Engineer: The target is abrin-c from Abrus precatorius, specifically its ricin B-type lectin domain: TSPFVTSISGYSDLCMQAQGSNVWLADCDNNKKEQQWALYTDGSIRSVQNTNNCLTSKDHKQGSPIVLMACSNGWASQRWLFKNDGSIYNLHDDMVMDVKRSDPSLKEIILHPYHGKPNQIWLTL

The starting nanobody, numbered sequentially like the target, is: QVQLVESGGGLVQPGRSLRLSCAASGYKVRYFTMAWYRQAPGKQRELVASIDYDGIINYADSVKGRFTISRDNGKNTVYLQMNSLKPEDTAVYYCNVNKGQYWGQGTQVTVSS

Structure prediction before any mutation:
Amino acid sequence: TSPFVTSISGYSDLCMQAQGSNVWLADCDNNKKEQQWALYTDGSIRSVQNTNNCLTSKDHKQGSPIVLMACSNGWASQRWLFKNDGSIYNLHDDMVMDVKRSDPSLKEIILHPYHGKPNQIWLTL
Amino acid sequence: QVQLVESGGGLVQPGRSLRLSCAASGYKVRYFTMAWYRQAPGKQRELVASIDYDGIINYADSVKGRFTISRDNGKNTVYLQMNSLKPEDTAVYYCNVNKGQYWGQGTQVTVSS
Repeated sequence: TSPFVTSISGYSDLCMQAQGSNVWLADCDNNKKEQQWALYTDGSIRSVQNTNNCLTSKDHKQGSPIVLMACSNGWASQRWLFKNDGSIYNLHDDMVMDVKRSDPSLKEIILHPYHGKPNQIWLTL
Repeated sequence: QVQLVESGGGLVQPGRSLRLSCAASGYKVRYFTMAWYRQAPGKQRELVASIDYDGIINYADSVKGRFTISRDNGKNTVYLQMNSLKPEDTAVYYCNVNKGQYWGQGTQVTVSS
């Protein structure tokens, strides 16, 4: 089956955007392919611009940036679950995607323990 | 999957009131800007009211003082209380999330003498 292609919106109604290997939140724009993500059944979230680029937890530690890296089979850093609590969760790290310090201007999405505040809540559109 | 289901529309006489409801599923309304828009035949869709993730509310000038937007996070529902309705309020009313990123199916409001 084909992957589900979607934008991913989060804190402050902003959308997840790829810029090279970096990922951050920017004003939503349905015309930008940089804001289109392919959700694969293997748990990977891939850039529509290059489906060999996977959202990755760089080093499995609290505060670690989420970046785009080449997709690799079986790599736990690239497996994500969209949970009913609104988080995007990595099972192996037991942590979630988090807008650093609730400040999109820092241009960092990081790995952080779940606390449920608005900077850890996402939706697909 | 995100779903927005509007209800509460109908035919009413000028000066009367209606309450619109937007039941959301697939996400929590608390965390995103929710809005009501309306579209009359042959016209562009226009913002009526919005309530953002911090609770800041905005209204179109044409409805200020007559309409009230509210959010019930426990029911995951957004409301539009429409008082002192005028014929020019006749339109299909749409619930919206995330500043125009997703729309419900709409509910018809007709204000006619």

Analyst: All structures and outcomes here are computed predictions, with no experiment to confirm them.

Engineer: With Phe32→Asn/Asn98→Ser/Gln101→Asn, does the binder hold the target less well than the starting design?

Analyst: Yes, less well, by prediction. CDR1 trades an aromatic ring for a polar amide, and both CDR3 side chains shorten. Neither design has a reliable placement on the target, so contacts cannot explain the difference.

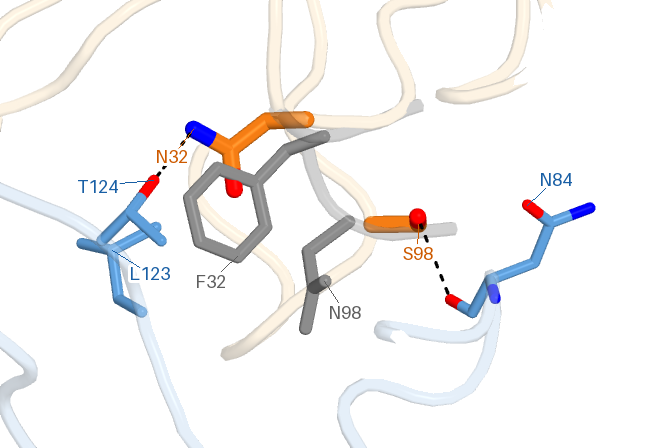
Phe32→Asn/Asn98→Ser near target Asn84, Leu123 and Thr124, with the old binder laid onto the new pose, old side chains gray, new ones orange and target residues blue. In every panel, a dashed line is a polar contact in that particular model; the text goes by what most predictions agree on, which may be fewer bonds.

Engineer: Is Phe32→Tyr/Tyr53→Arg/Val97→Ser tolerated without loss of affinity?

Analyst: No, predicted affinity falls. The mutations add a hydroxyl in CDR1, a positive charge in CDR2 and polarity in CDR3, but the binding mode stays uncertain.

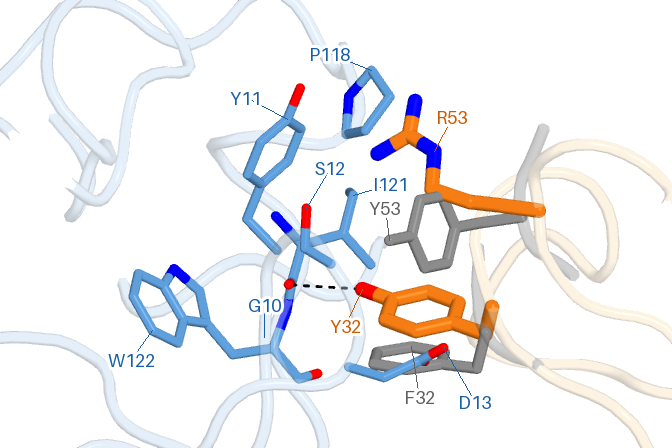
Phe32→Tyr/Tyr53→Arg with target Gly10, Tyr11, Asp13, Pro118 and Ile121.

Engineer: Is the Tyr53→Glu/Lys99→Val variant a weaker or stronger partner?

Analyst: Weaker, the prediction suggests. Adding an acid to CDR2 and removing a base from CDR3 makes the binder more negative, with no dependable contacts to interpret.

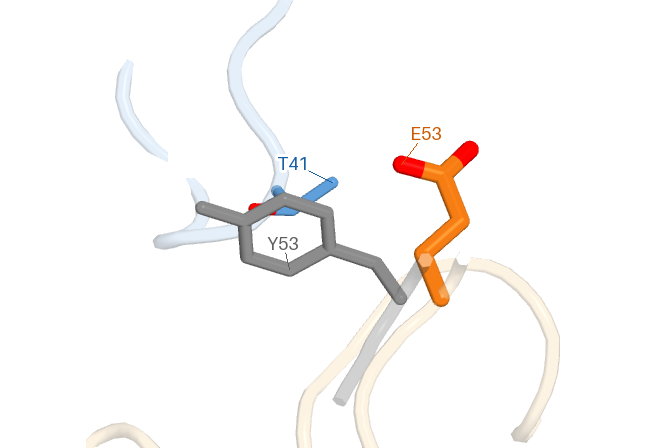
Tyr53→Glu near target Thr41, with the old binder laid onto the new pose.

Engineer: Would Phe32→Tyr/Thr33→Lys/Tyr53→His be a gain or a loss for binding?

Analyst: A predicted loss. CDR1 takes on a hydroxyl and a long, charged side chain, while CDR2 gets a smaller ring. The pose remains unresolved.

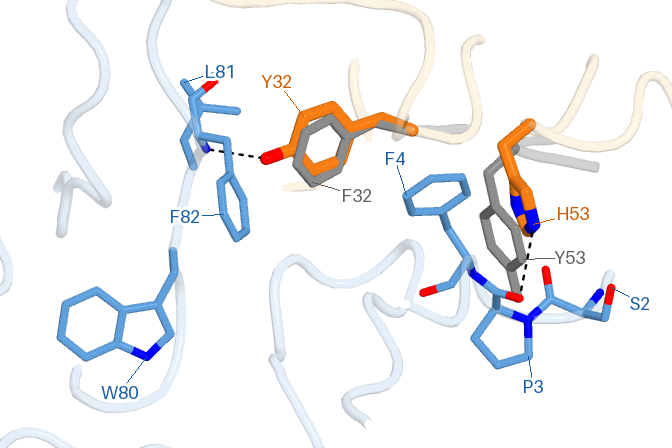
Phe32→Tyr/Tyr53→His near target Pro3, Phe4, Trp80 and Phe82, with the old binder laid onto the new pose.

Engineer: How would Arg30→Lys/Phe32→Tyr/Tyr53→Trp change the interaction?

Analyst: It is expected to weaken it. These swaps preserve charge and aromatic character, and they leave the binder just as hard to place.

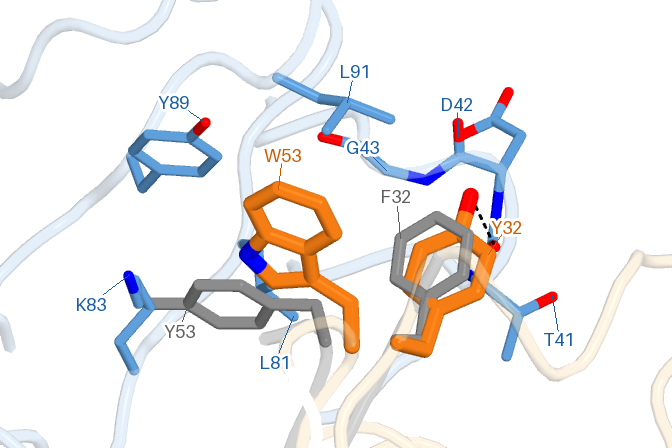
Phe32→Tyr/Tyr53→Trp near target Thr41, Leu81, Lys83 and Tyr89, with the old binder laid onto the new pose.

Engineer: Would Tyr27→Phe/Tyr53→Asn/Lys99→Glu bind more weakly or more strongly?

Analyst: More weakly, as modelled. CDR1 loses a hydroxyl, CDR2 loses a ring and a CDR3 charge reverses. Without a credible pose, the cause is unclear.

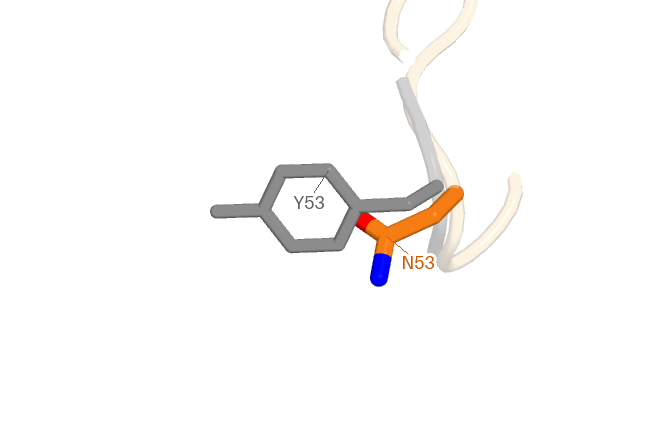
Tyr53→Asn, with the old binder laid onto the new pose and no target residue close enough to draw.

Engineer: Does the Tyr31→Ser/Phe32→Leu variant bind less well?

Analyst: Yes, it is predicted to. Neighboring rings leave CDR1, though there is no settled interface to show what they contribute. The starting sequence remains the working design.

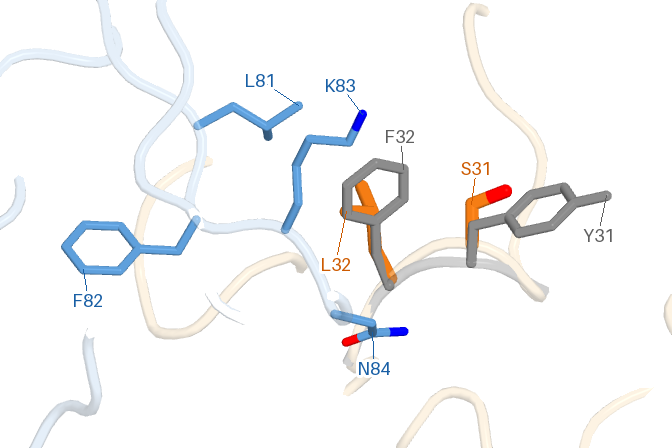
Tyr31→Ser/Phe32→Leu near target Leu81, Phe82, Lys83 and Asn84, with the old binder laid onto the new pose.

Engineer: Is Tyr53→Phe/Gln101→Phe tolerated?

Analyst: Yes, and predicted affinity even improves. A well-defined pose appears where there was none. Binder Phe53 in CDR2 rests against target Tyr11 and Pro118, while Phe101 in CDR3 meets target Ser7, Cys28, Asn30 and Leu125. Burying nonpolar rings against these surfaces plausibly anchors both loops, though neither mutation can take the credit alone. Both enter the working design.

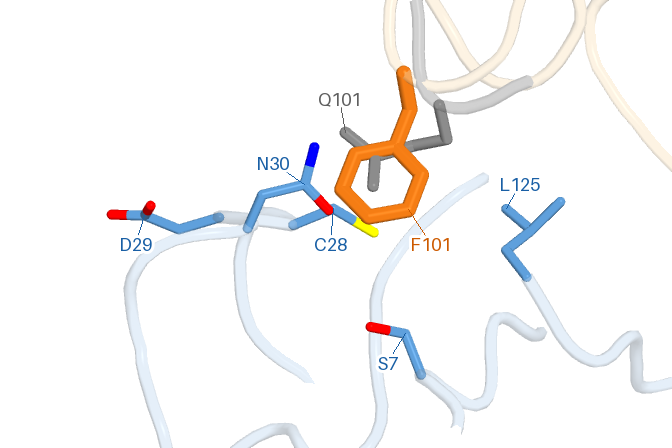
Gln101→Phe with target Ser7, Cys28, Asp29, Asn30 and Leu125.

Engineer: Does Tyr27→Thr/Tyr31→His make a weaker or stronger partner?

Analyst: Far weaker, by prediction. In the working design, CDR1's Tyr27 lies against target Leu123, and its Tyr31 covers target Pro118 and Ile121 while hydrogen bonding to the Gly116 backbone. The variant has no reliable pose, perhaps because its smaller side chains cover these hydrophobic residues poorly.

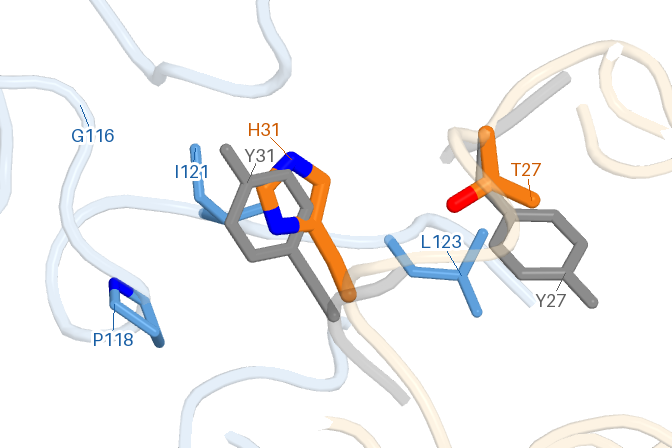
Tyr27→Thr/Tyr31→His with target Gly116, Pro118, Ile121 and Leu123.

Engineer: Would Phe53→Leu/Asn98→Asp/Phe101→Tyr be a gain or a loss?

Analyst: A large predicted loss, with the pose becoming uncertain. Both recently added phenylalanines change. So does binder Asn98, which hydrogen bonds to target Ser9 and the Asp13 backbone and touches Asp13 and Leu125. An aspartate there could repel target Asp13, but the three effects cannot be separated.

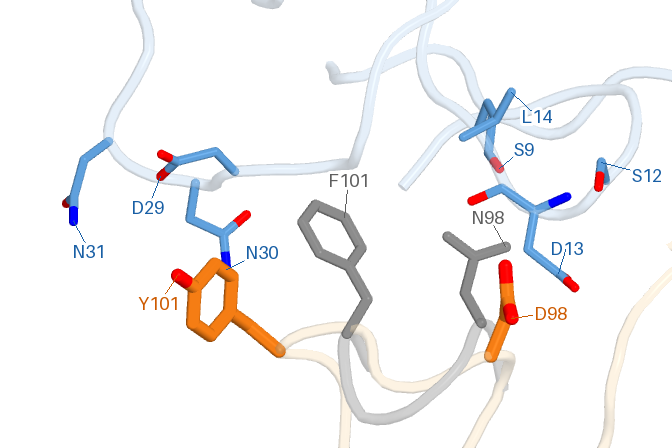
Asn98→Asp/Phe101→Tyr near target Ser9, Asp13, Asp29 and Asn30, with the variant laid onto the earlier design's pose.

Engineer: How would Thr33→Trp/Phe53→Thr change the interaction?

Analyst: It is predicted to weaken it sharply, leaving no clear binding mode. Binder Thr33 hydrogen bonds to target Asp13 through both backbone and side chain, and bulky tryptophan probably cannot reproduce that geometry. Threonine at binder position 53 also offers little surface to target Tyr11 and Pro118.

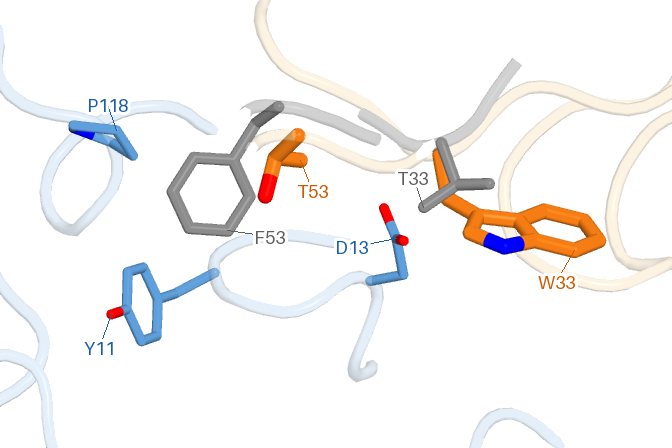
Thr33→Trp/Phe53→Thr with target Tyr11, Asp13 and Pro118.

Engineer: Would Tyr31→Phe/Met34→Arg/Ile57→Thr bind more weakly than the working design, or more strongly?

Analyst: More strongly, as modelled, so all three carry forward. Binder Phe31 keeps the packing against target Pro118 and Ile121 without the hydrogen bond to Gly116, suggesting that the ring matters more than the hydroxyl. Positions 34 in CDR1 and 57 in CDR2 make no persistent contact before or after.

Elsewhere, binder Lys28 and Tyr102 reach target Leu123, and binder Phe32 reaches target Asp13. Binder Val2 and Tyr27 leave target Leu125 and Leu123 respectively, and binder Asn98 loses its bond to the Asp13 backbone. Which mutation drives the gain is unclear.

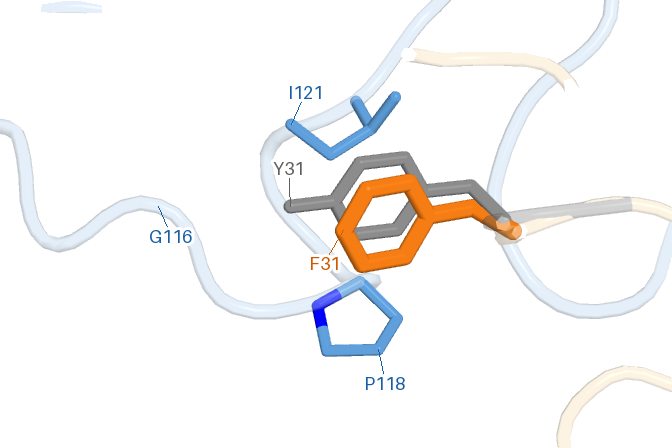
Tyr31→Phe with target Gly116, Pro118 and Ile121.

Engineer: Does the Phe53→Val/Asn98→Arg variant bind less well?

Analyst: Yes, far less well in the prediction, and its placement is unreliable. Valine removes the ring that meets target Tyr11 and Pro118. Arginine replaces the small amide bonded to target Ser9, and its bulk may outweigh any attraction to nearby Asp13.

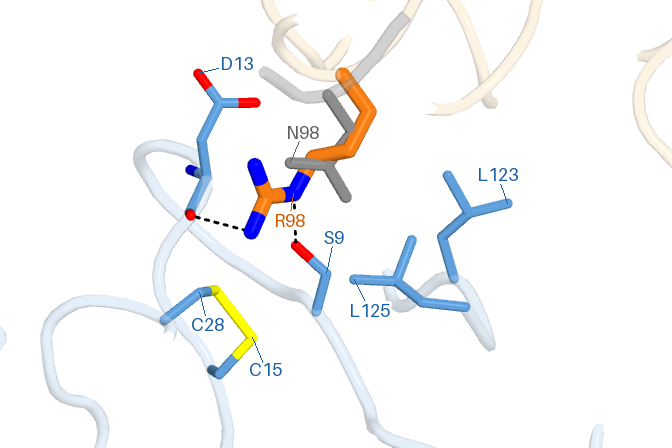
Asn98→Arg with target Ser9, Asp13, Cys15, Leu123 and Leu125.

Engineer: Is Asp52→Thr/Asn98→Gly tolerated without loss of affinity?

Analyst: Yes, and predicted affinity rises greatly, making this the working design. Binder Gly98 gives up the hydrogen bond to target Ser9 and only grazes Asp13 and Leu123. Binder Phe101 shifts from target Cys28 and Asn30 onto Ser7 and Ser9. Binder Lys28 reaches target Gly86, while binder Phe32 leaves Asp13.

Glycine may give CDR3 the room or flexibility to seat Phe101 better. Position 52 in CDR2 has no lasting contact either way, but removing its charge could also contribute.

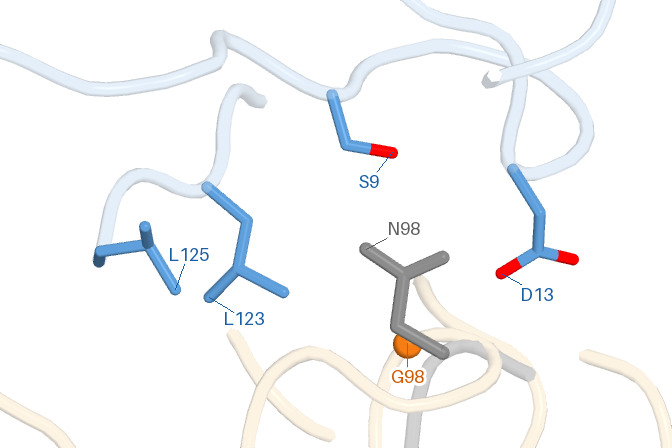
Asn98→Gly with target Ser9, Asp13, Leu123 and Leu125.

Engineer: Is the Phe32→Ile/Tyr102→Met variant a weaker or stronger partner?

Analyst: Much weaker, the prediction suggests, with no settled pose. Binder Phe32 nestles among target Ser9, Gly10, Ile121, Trp122 and Leu123. Binder Tyr102 in CDR3 lies along target Leu123, Thr124 and Leu125 and hydrogen bonds to the Thr124 backbone. Both replacements are hydrophobic, so flat shape or that bond may be what is missing.

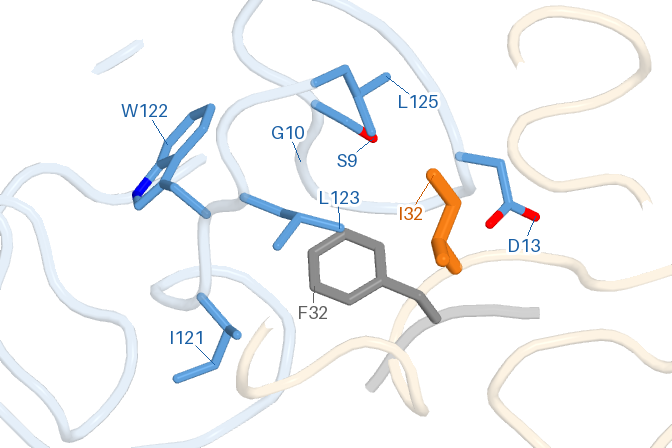
Phe32→Ile with target Ser9, Gly10, Ile121, Trp122 and Leu123.

Engineer: Would Phe32→Gln/Phe53→Tyr be a gain or a loss?

Analyst: A heavy predicted loss, and the pose is again in doubt. Glutamine brings a polar amide to Phe32's largely nonpolar site by target Ile121 and Leu123. Tyrosine restores the starting hydroxyl at the position facing target Tyr11 and Pro118. Either could carry a cost for burying a polar group.

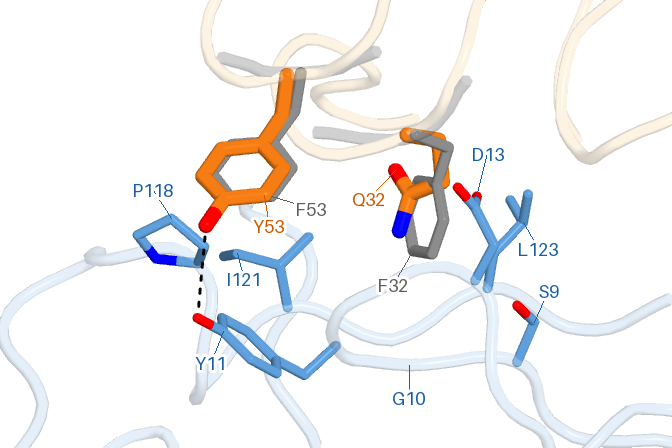
Phe32→Gln/Phe53→Tyr with target Ser9, Gly10, Tyr11, Pro118, Ile121 and Leu123.

Engineer: How would Phe31→Glu/Phe32→Tyr change the interaction?

Analyst: It is expected to weaken it greatly, with no dependable pose remaining. Glutamate replaces a ring with a charge at target Pro118 and Ile121, a likely mismatch. The new hydroxyl on binder residue 32 might also crowd the site around target Ser9 and Gly10, but this pair cannot establish that.

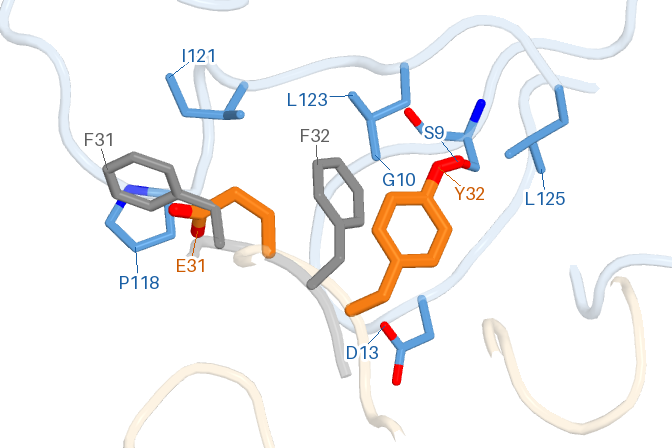
Phe31→Glu/Phe32→Tyr with target Ser9, Gly10, Pro118, Ile121 and Leu123.

Engineer: Would Phe31→Trp/Val97→Tyr bind more weakly or more strongly?

Analyst: Far more weakly, as modelled, and the placement turns uncertain. Binder Phe31 already covers target Pro118 and Ile121, whereas binder Val97 only brushes Leu123. Both side chains grow, which could crowd the interface or reshape the loops.

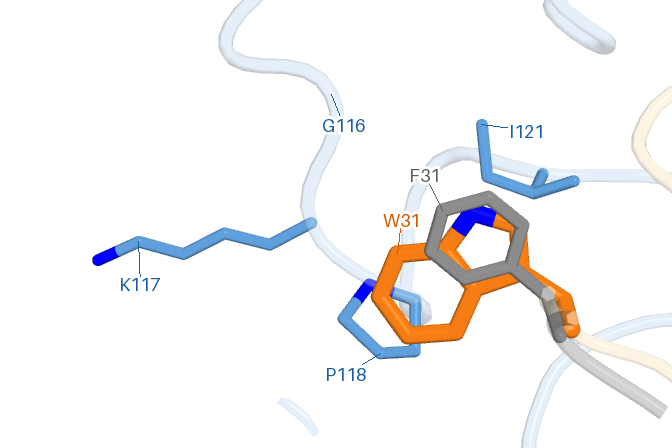
Phe31→Trp near target Gly116, Lys117, Pro118 and Ile121, with the variant laid onto the earlier design's pose.

Engineer: Does the Tyr27→Phe/Gly98→Ala variant bind less well?

Analyst: Yes, predicted binding drops steeply, and no trustworthy pose survives. Binder Tyr27, now against target Asp85, loses its hydroxyl. Binder Gly98, close to target Asp13 and Leu123, gains a methyl that might restrict the loop. Yet the larger asparagine allows a pose earlier, so size alone is an incomplete explanation, and the tyrosine may matter too.

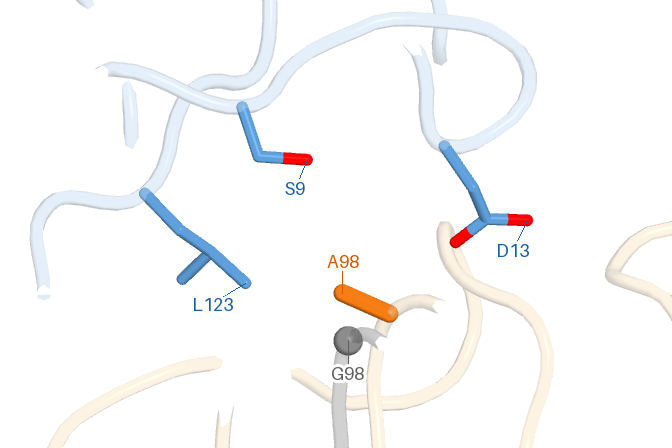
Gly98→Ala with target Ser9, Asp13 and Leu123.

Engineer: Which design comes out best overall?

Analyst: The working design from step 14, carrying Tyr31→Phe/Met34→Arg/Asp52→Thr/Tyr53→Phe/Ile57→Thr/Asn98→Gly/Gln101→Phe. It is predicted to bind far better than the start, with a confidently modelled interface.

Its sequence is: QVQLVESGGGLVQPGRSLRLSCAASGYKVRFFTRAWYRQAPGKQRELVASITFDGITNYADSVKGRFTISRDNGKNTVYLQMNSLKPEDTAVYYCNVGKGFYWGQGTQVTVSS

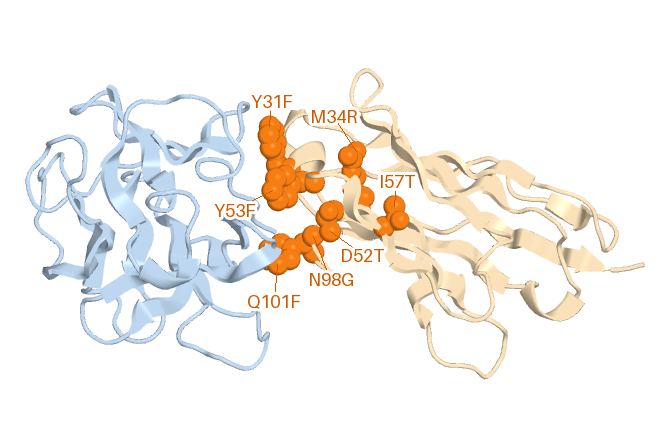
The whole final complex, with the target pale blue, the binder pale orange and side chains that differ from the start as orange spheres.

Engineer: What does this target want from a binder?

Analyst: The predictions favor aromatic packing from all three loops. Binder Phe31 and Phe53 share target Pro118, reaching Ile121 and Tyr11 respectively. Binder Phe32 spans target Ser9, Gly10 and Ile121 through Leu123. Binder Phe101 and Tyr102 cover target Leu123 through Leu125, with Phe101 also meeting Ser7, Ser9 and Cys15, and Tyr102 bonding to the Thr124 backbone.

Around those rings, they favor a small hydrogen-bonding threonine at binder position 33 and a lysine at 99, both against target Asp13, and glycine at 98. Binder Tyr27 meets target Asp85, and binder Lys28 meets target Gly86 and Leu123.

They disfavor variants that swap the central rings for aliphatic, polar or charged side chains, add bulk at binder positions 31, 33 or 97, or put a charge at 98. Since every step combines mutations, these preferences remain inferences for any single position.